Designing a minibinder against a colicin-like immunity protein

How does a small helical protein grip a surface that carries both kinds of charge? The site on this target, a self-protective colicin-like immunity protein from Mucilaginibacter, mixes acidic and basic side chains with exposed hydrophobic ones, across helices and loops. A binder has to cover the nonpolar parts while compensating any charges it takes away from water.

Target sequence: MKLTDKIHLEKYIELITQFLNKQISAKDFETRFLSERREDKYWMSGLFNKDVGQILDTLFLDIDEFTPDELYAENDLYAINEAELRSRTAFIFTKLEKYI

Starting binder, 66 residues: MTLKEALEYADERIKSRLKEFELKVKENEGGSEETLKEIFEDFVFIVEEIYDGYYKRYRWEQEEAQ

This is the structural model for those sequences.
Amino acid sequence: MKLTDKIHLEKYIELITQFLNKQISAKDFETRFLSERREDKYWMSGLFNKDVGQILDTLFLDIDEFTPDELYAENDLYAINEAELRSRTAFIFTKLEKYI
Amino acid sequence: MTLKEALEYADERIKSRLKEFELKVKENEGGSEETLKEIFEDFVFIVEEIYDGYYKRYRWEQEEAQ
């Protein structure tokens, strides 16, 4: 695994760990993750190893699917709650462990 | 998933983001022009990323099926 991949993963691993340890809220996790991703030239330029990039892209979609109760729409078949986000994020973390 | 299914997934997520955008605009009616512009730019950005994300998932699944 490239050292540069490991370096650029560290900020996401920190956010994931903080969320899974209940040190930040699901809303705070969402806000900070999306902000970091948006400014991440390494990720946006496609420089992560393909497998790592796919794992991170999957987490982005999981975070996007998280819907607070005030935004809930009855016909939104793909919205997930906090418990499901935590489950999916924990699974993502297990997949990322081999690259950190 | 089919490409049609991927686009339908993205459309549903974007409807949710539109509701969020509308709420943020309402909550910031008295906000600075800079704040309102940032809310709009964040919305445009996330809409594009949602479509790209589901398209990438479709592409990955096509590659794995080969």
């Amino acid at each position: 695994m490239k050292l540069t991949d490991k370096i650029h993963l560290e900020k996401y691993i920190e956010l994931i760990t903080q969320f899974l340890n209940k040190q930040i809220s699901a809303k705070d996790f969402e806000t900070r993750f999306l902000s970091e991703r948006r400014e991440d030239k390494y990720w946006m330029s496609g420089l992560f190893n393909k497998d790592v990039g796919q794992i991170l892209d999957t987490l982005f979609l999981d975070i996007d699917e998280f819907t607070p109760d005030e935004l809930y729409a009855e016909n939104d078949l793909y919205a997930i709650n906090e418990a499901e986000l935590r489950s999916r994020t924990a699974f993502i973390f297990t997949k990322l462990e081999k690259y950190i | 998933m089919t490409l049609k299914e991927a686009l339908e997934y993205a459309d549903e997520r974007i409807k949710s983001r539109l509701k969020e955008f509308e709420l943020k605009v309402k909550e910031n009616e008295g906000g600075s022009e800079e704040t309102l512009k940032e809310i709009f730019e964040d919305f445009v950005f996330i809409v594009e990323e949602i479509y790209d994300g589901y398209y990438k998932r479709y592409r990955w699944e096509q590659e794995e099926a080969q």

The binder meets the site with two helices. All structures and binding effects here are computed, and experiments might show something different. Each candidate is compared with the parent sequence, the best design up to that point, and mutations always refer to the binder.

I50V, in helix 2, leaves predicted binding about the same. Valine is a methylene shorter than isoleucine but still rests against target D64, and binder R57 picks up contact with target L61. The position seems to tolerate a slightly smaller side chain, and the parent keeps I50.

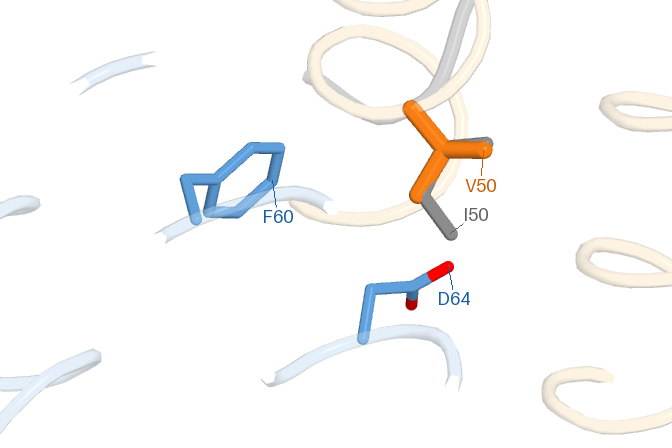
I50V near target F60 and D64, with the old side chain gray, the new one orange and target residues blue. Only one of the repeated predictions is pictured each time, with dashes for its possible hydrogen bonds; the text follows the consensus of the predictions, so the two can differ.

R13L+E20L, in helix 1, is predicted to diminish binding sharply, and the complex cannot be modelled reliably. In the parent, R13 forms salt bridges with target D64 and D76 and a hydrogen bond to the D64 backbone, while E20 pairs with target K27. Leucine can make none of these bonds, though either mutation could be responsible.

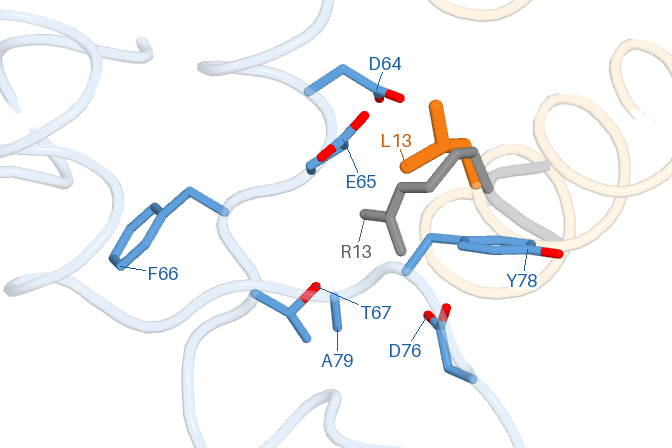
R13L, superimposed on the parent's pose, near target D64, E65 and D76.

With Y9K+S16I, also in helix 1, predicted affinity is higher. Lysine lies against target Y78, as the tyrosine did. Serine only grazed target T67 and D76, whereas isoleucine settles against L71 and D76, and binder R57 gains contact with target L61. Covering the exposed L71 is a plausible source of the gain, but the mutations are not tested apart. Both enter the parent sequence.

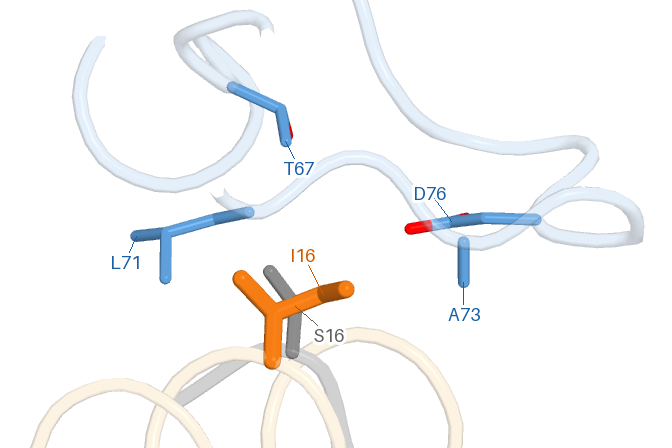
S16I among target T67, L71, A73 and D76.

E49H+G53W, in helix 2, scores far below the parent and yields no trustworthy binding mode. E49 had lain against target F60 and formed a salt bridge with R37, which a mostly neutral histidine would hardly replace. G53 sits close to target L61, where a tryptophan may not fit. Neither is kept.

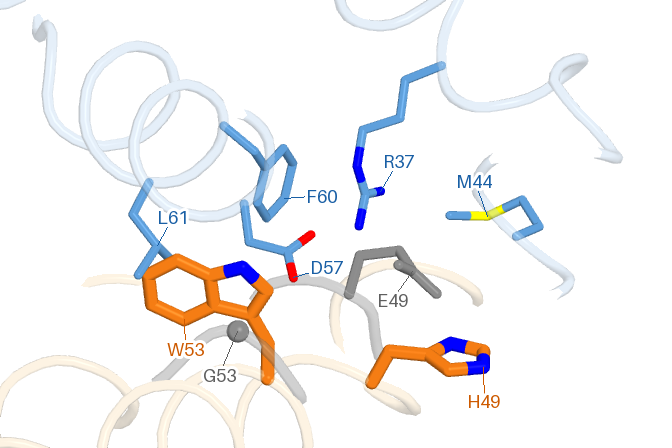
E49H and G53W, overlaid on the parent's pose, near target R37, F60 and L61.

W60L, late in helix 2, makes no appreciable difference to predicted affinity. Tryptophan touched target Q54 and D57, and leucine reaches only Q54. Elsewhere, binder R13 meets target Y78 and binder E20 pairs with target K27. The large ring appears dispensable on this polar patch, but the parent is unchanged.

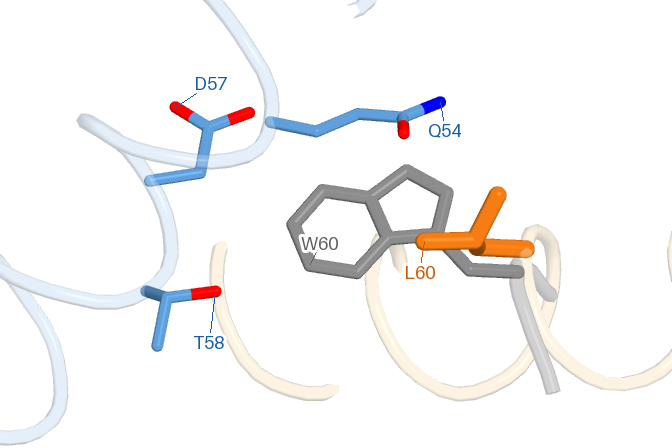
W60L beside target Q54, D57 and T58.

I16D is expected to reduce affinity. The isoleucine's packing on target L71 and D76 gives way to a carboxylate close to the negative D76. Binder R13 also loses a hydrogen bond to target T67, and binder R57 leaves target L61. Lost packing and charge repulsion probably both count, so I16 stays.

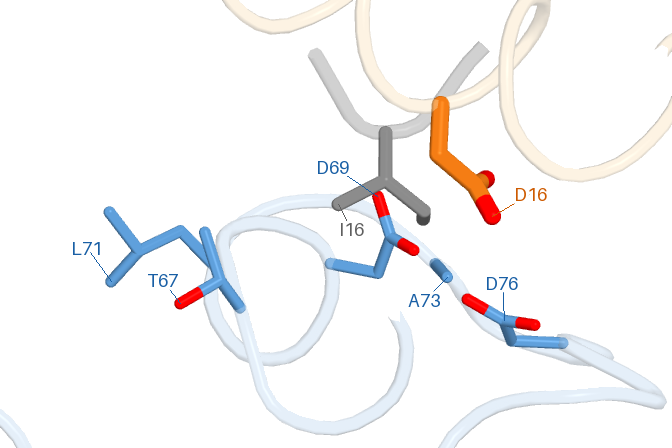
I16D near target D69, L71 and D76.

For R13F+E20V+D42Q+F45Q, spanning both helices, predicted binding is far weaker, with no dependable model of the complex. The mutations remove R13's polar bonds to target D64, T67 and D76, and shorten the side chain that lay on target L71. They also give up D42's salt bridge and F45's aromatic packing, both with target R38. The loss cannot be assigned to any one change.

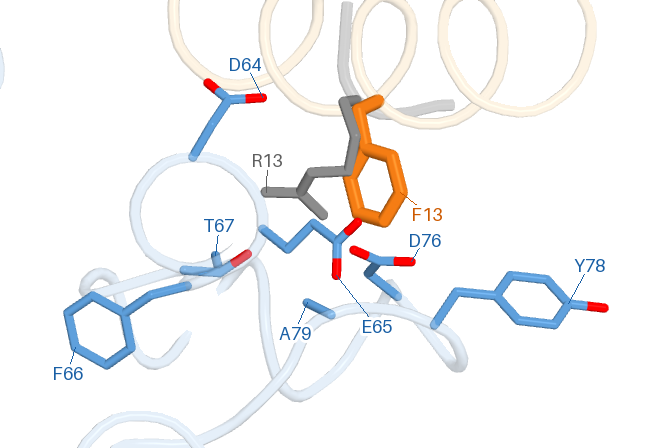
R13F near target D64, E65, D76 and Y78.

R17Y+D42K+F45S+E49L likewise scores far below the parent, and its placement on the target is uncertain. Binder R17, in helix 1, had bridged target E30 and D64, while D42, F45 and E49 engaged target R37 and R38. Removing both acids and adding a lysine probably suits those arginines poorly, although the loss of R17 may matter as much.

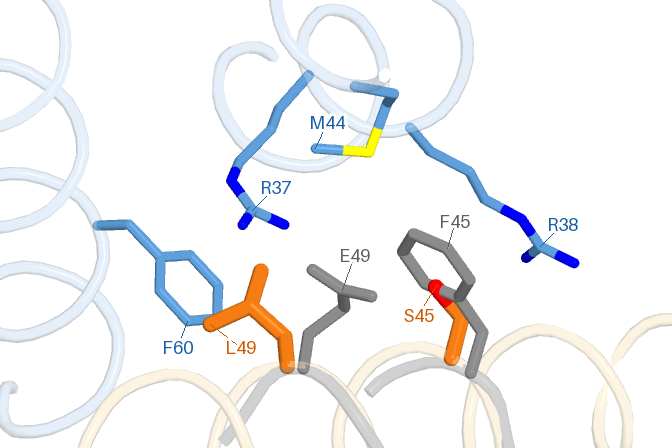
E49L and F45S, placed on the parent's pose, near target R37, R38 and F60.

E12P+K56H is predicted to diminish binding greatly. Proline still touches target Y78, and histidine makes no lasting contact. Both remove a like-charge neighbour, since E12 was near target D76 and K56 near target R37, so the contacts do not explain the result. Proline lacks a backbone NH and may disturb helix 1.

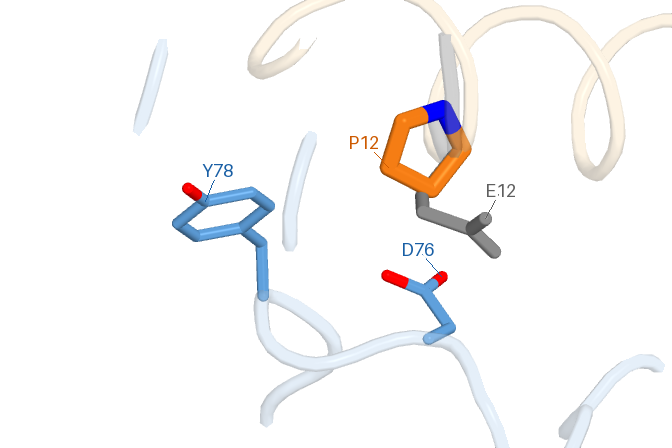
E12P beside target D76 and Y78.

R13I scores level with the parent. Isoleucine gives up the arginine's salt bridges and hydrogen bonds but lies against target D64, E65 and Y78. Binder I16 reaches target A79, and binder R17 trades its salt bridge with target D64 for hydrogen bonds to the D64 and F66 backbones. These adjustments may compensate, and they caution against blaming the earlier losses on the missing charge at 13 alone. The parent retains R13.

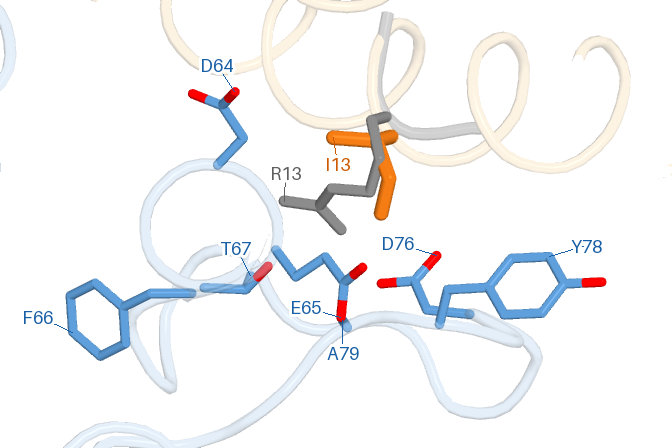
R13I among target D64, E65, T67 and Y78.

With K19R, in helix 1, predicted binding is much stronger. Lysine only brushed target L71, Y72 and A73, whereas arginine hydrogen bonds to the L71 backbone and forms a salt bridge with D76. Binder R13 releases D76 and engages the ring and backbone of target Y78, and binder E12 meets target L77. The charge is unchanged, so the gain probably comes from the guanidinium group's reach and its ability to bond in several directions. This becomes the parent sequence.

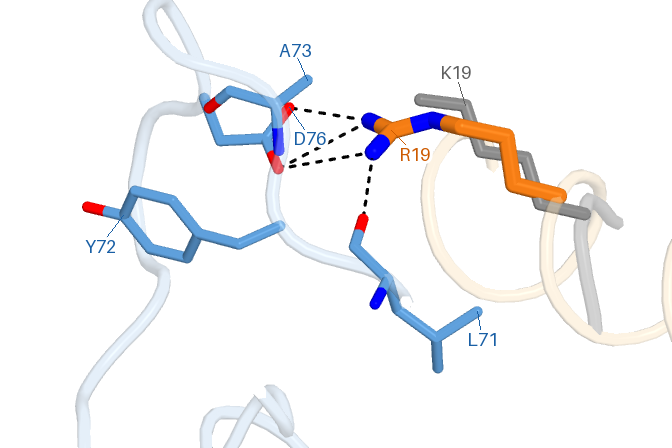
K19R beside target L71, Y72, A73 and D76.

K9S+F45K+G53N+E64D has far lower predicted affinity, despite making new contacts. S9 hydrogen bonds to target Y78, and N53 bonds to target R37 while touching F60 and L61. The new aspartate at binder position 64 stays peripheral. However, K45 puts a positive charge against target R38, binder R19 loses its salt bridge with target D76, and binder E12 leaves target L77 and Y78. These costs may outweigh the additions, and the candidate is dropped.

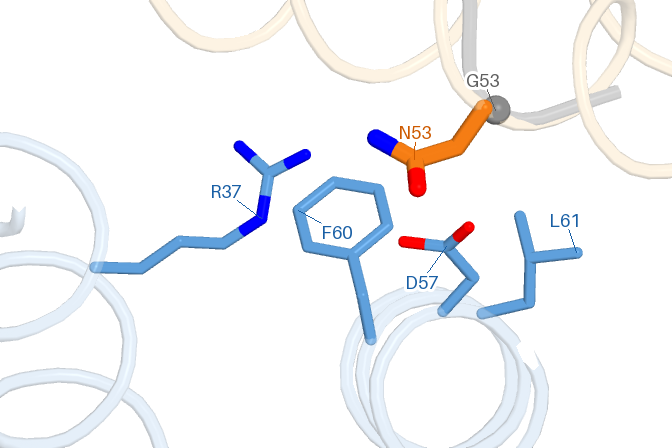
G53N near target R37, D57, F60 and L61.

K56R, in helix 2, is expected to reduce affinity. Arginine gains a salt bridge with target D57 but, like the lysine, remains near the positive R37. The contacts give no clear reason for the decline, though a bulkier cation may fit less well there. The swap that helped at 19 does not transfer to 56.

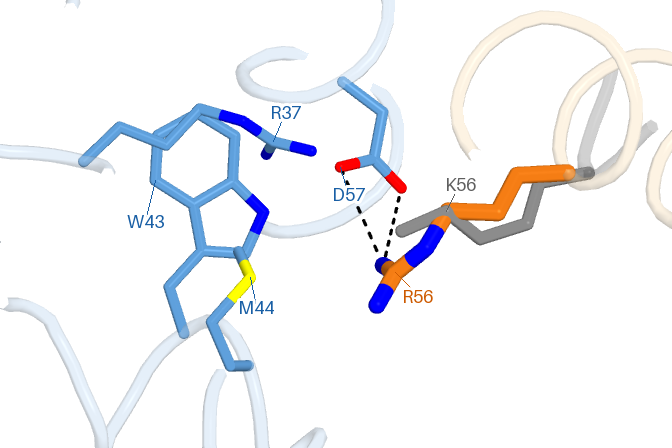
K56R near target R37, W43 and D57.

D11V+I46L scores well below the parent, a large drop. Position 11, in helix 1, has no persistent target contact with either residue. In helix 2, isoleucine touched target L34 and F60, and leucine keeps only L34. Binder R13 also shifts from target Y78 back to D76, and binder E12 leaves target L77. Altered packing or an indirect effect on helix 1 could be the cause.

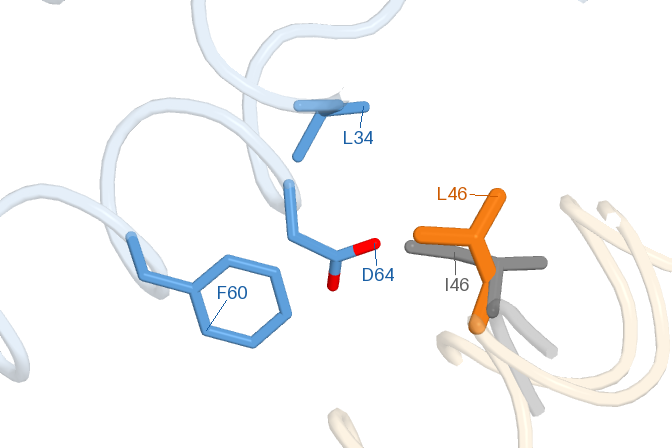
I46L near target L34, F60 and D64.

R13F+I50W+Y54R+K56H makes predicted binding far weaker and leaves the binder without a credible position. Besides removing R13's polar network, it puts a bulky ring where I50 met target D64. It also replaces Y54, which lay on target L61 and hydrogen bonded to E65, and removes most of the charge at 56. Crowding and lost bonds are both plausible, and nothing is carried forward.

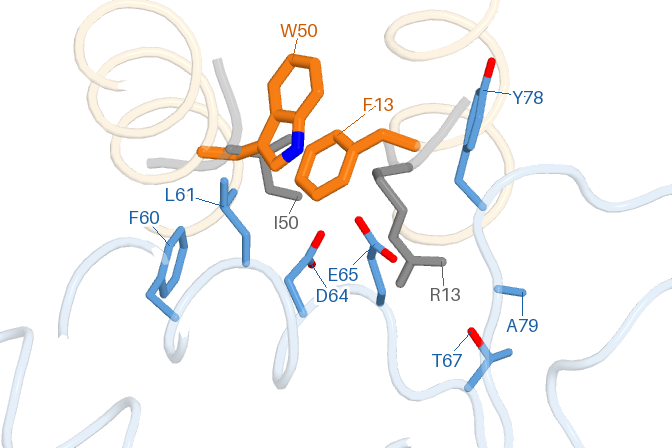
R13F and I50W, overlaid on the parent's pose, near target F60, D64, E65 and Y78.

Predicted affinity is lower for L23K+W60K. Position 23, in helix 1, goes from skimming target E70 and L71 to skimming only E70. K60 keeps contact with target Q54 but loses D57. Since leucine was tolerated at 60, suspicion leans toward L23K, though this pair cannot settle it.

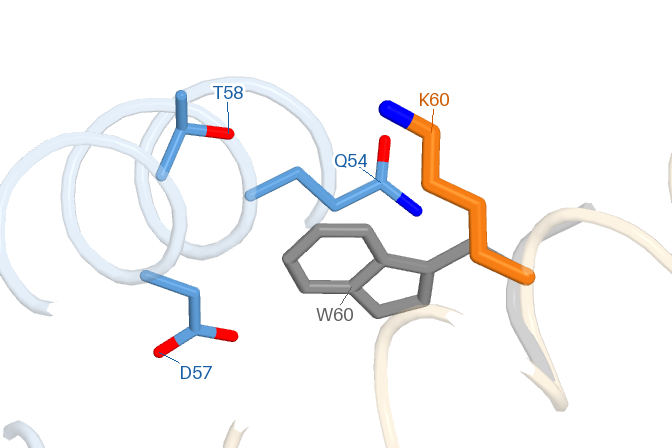
W60K beside target Q54, D57 and T58.

T35V, in helix 2, leaves predicted binding essentially unchanged. Neither residue holds a contact with the target, and swapping a hydroxyl for a methyl preserves the side chain's shape. The parent keeps T35.

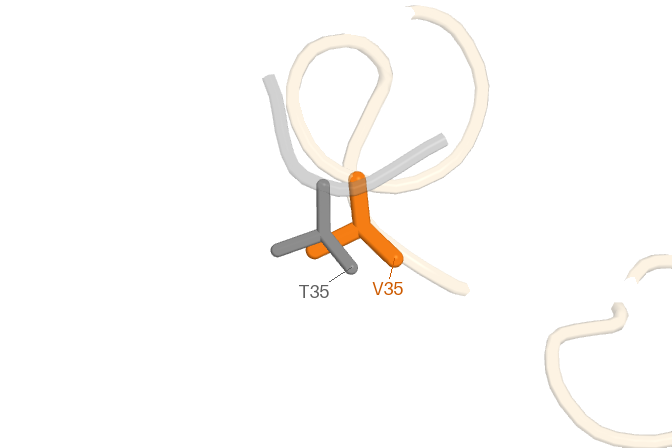
T35V, with no target residue near enough to be drawn.

E12A+E22L+I46L+W60K is predicted to boost binding. A12 keeps target Y78 but loses L77, and position 22, in helix 1, remains off the interface. L46 only grazes target L34 and R38, and K60 touches Q54. Elsewhere, binder I16 gains contact with target L71, and binder R17 bonds to the backbone of target D64. Removing an acid near the target's acidic loop may help, as may alanine's preference for helices, but no mutation is isolated. I46L and W60K both appeared in candidates that scored below their parent, so their effects evidently cannot be read from those combinations. All four are kept.

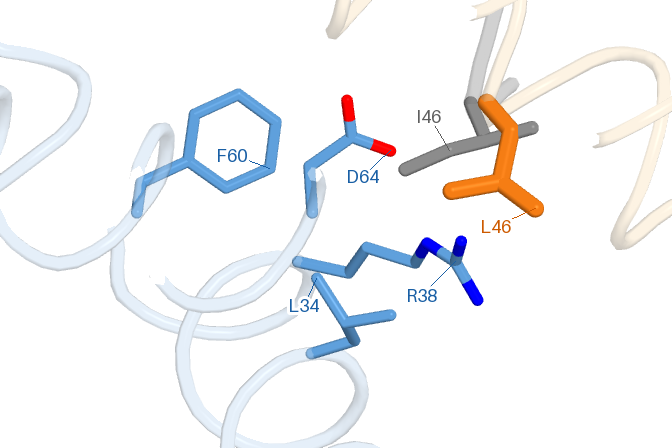
I46L near target L34, R38, F60 and D64.

This last candidate is the best overall. It carries Y9K, E12A, S16I, K19R, E22L, I46L and W60K, its interface is modelled with confidence, and its predicted binding is much stronger than that of the starting design.

Final sequence: MTLKEALEKADARIKIRLREFLLKVKENEGGSEETLKEIFEDFVFLVEEIYDGYYKRYRKEQEEAQ

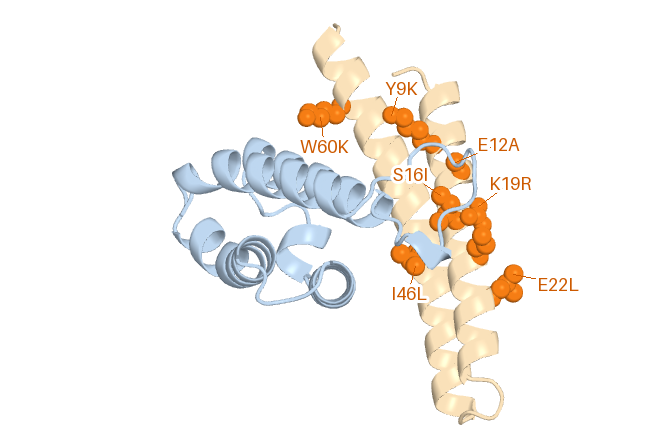
The final complex, with the target pale blue, the binder pale orange and side chains that differ from the start as orange spheres.

On helix 1, the predictions favor positive and nonpolar side chains facing the target's acidic loop. The clearest preference is arginine at 19, bonding to target D76 and the L71 backbone. Position 16 favors a hydrophobic residue over an acid, apparently to cover target L71. Position 13 accepts either arginine's polar network or isoleucine's packing around target D64, E65 and Y78. Binder R17 pairs with target E30 and D64, and binder E20 with target K27.

On helix 2, the favored design offers D42, F45 and E49 to target R38, with E49 also against F60. It places a modest aliphatic residue at 50 against target D64, and Y54 against target L61 and E65. Lysine is preferred to arginine at 56, while 60 does not need an aromatic ring. Support for positions 17, 20, 42, 45, 49 and 54 is less direct, since they change only in combinations.

The predictions argue against an acid at 16 and against removing several salt bridges at once. More tentatively, they disfavor new positive charges facing target R38, bulky rings at 50 or 53, and proline within helix 1.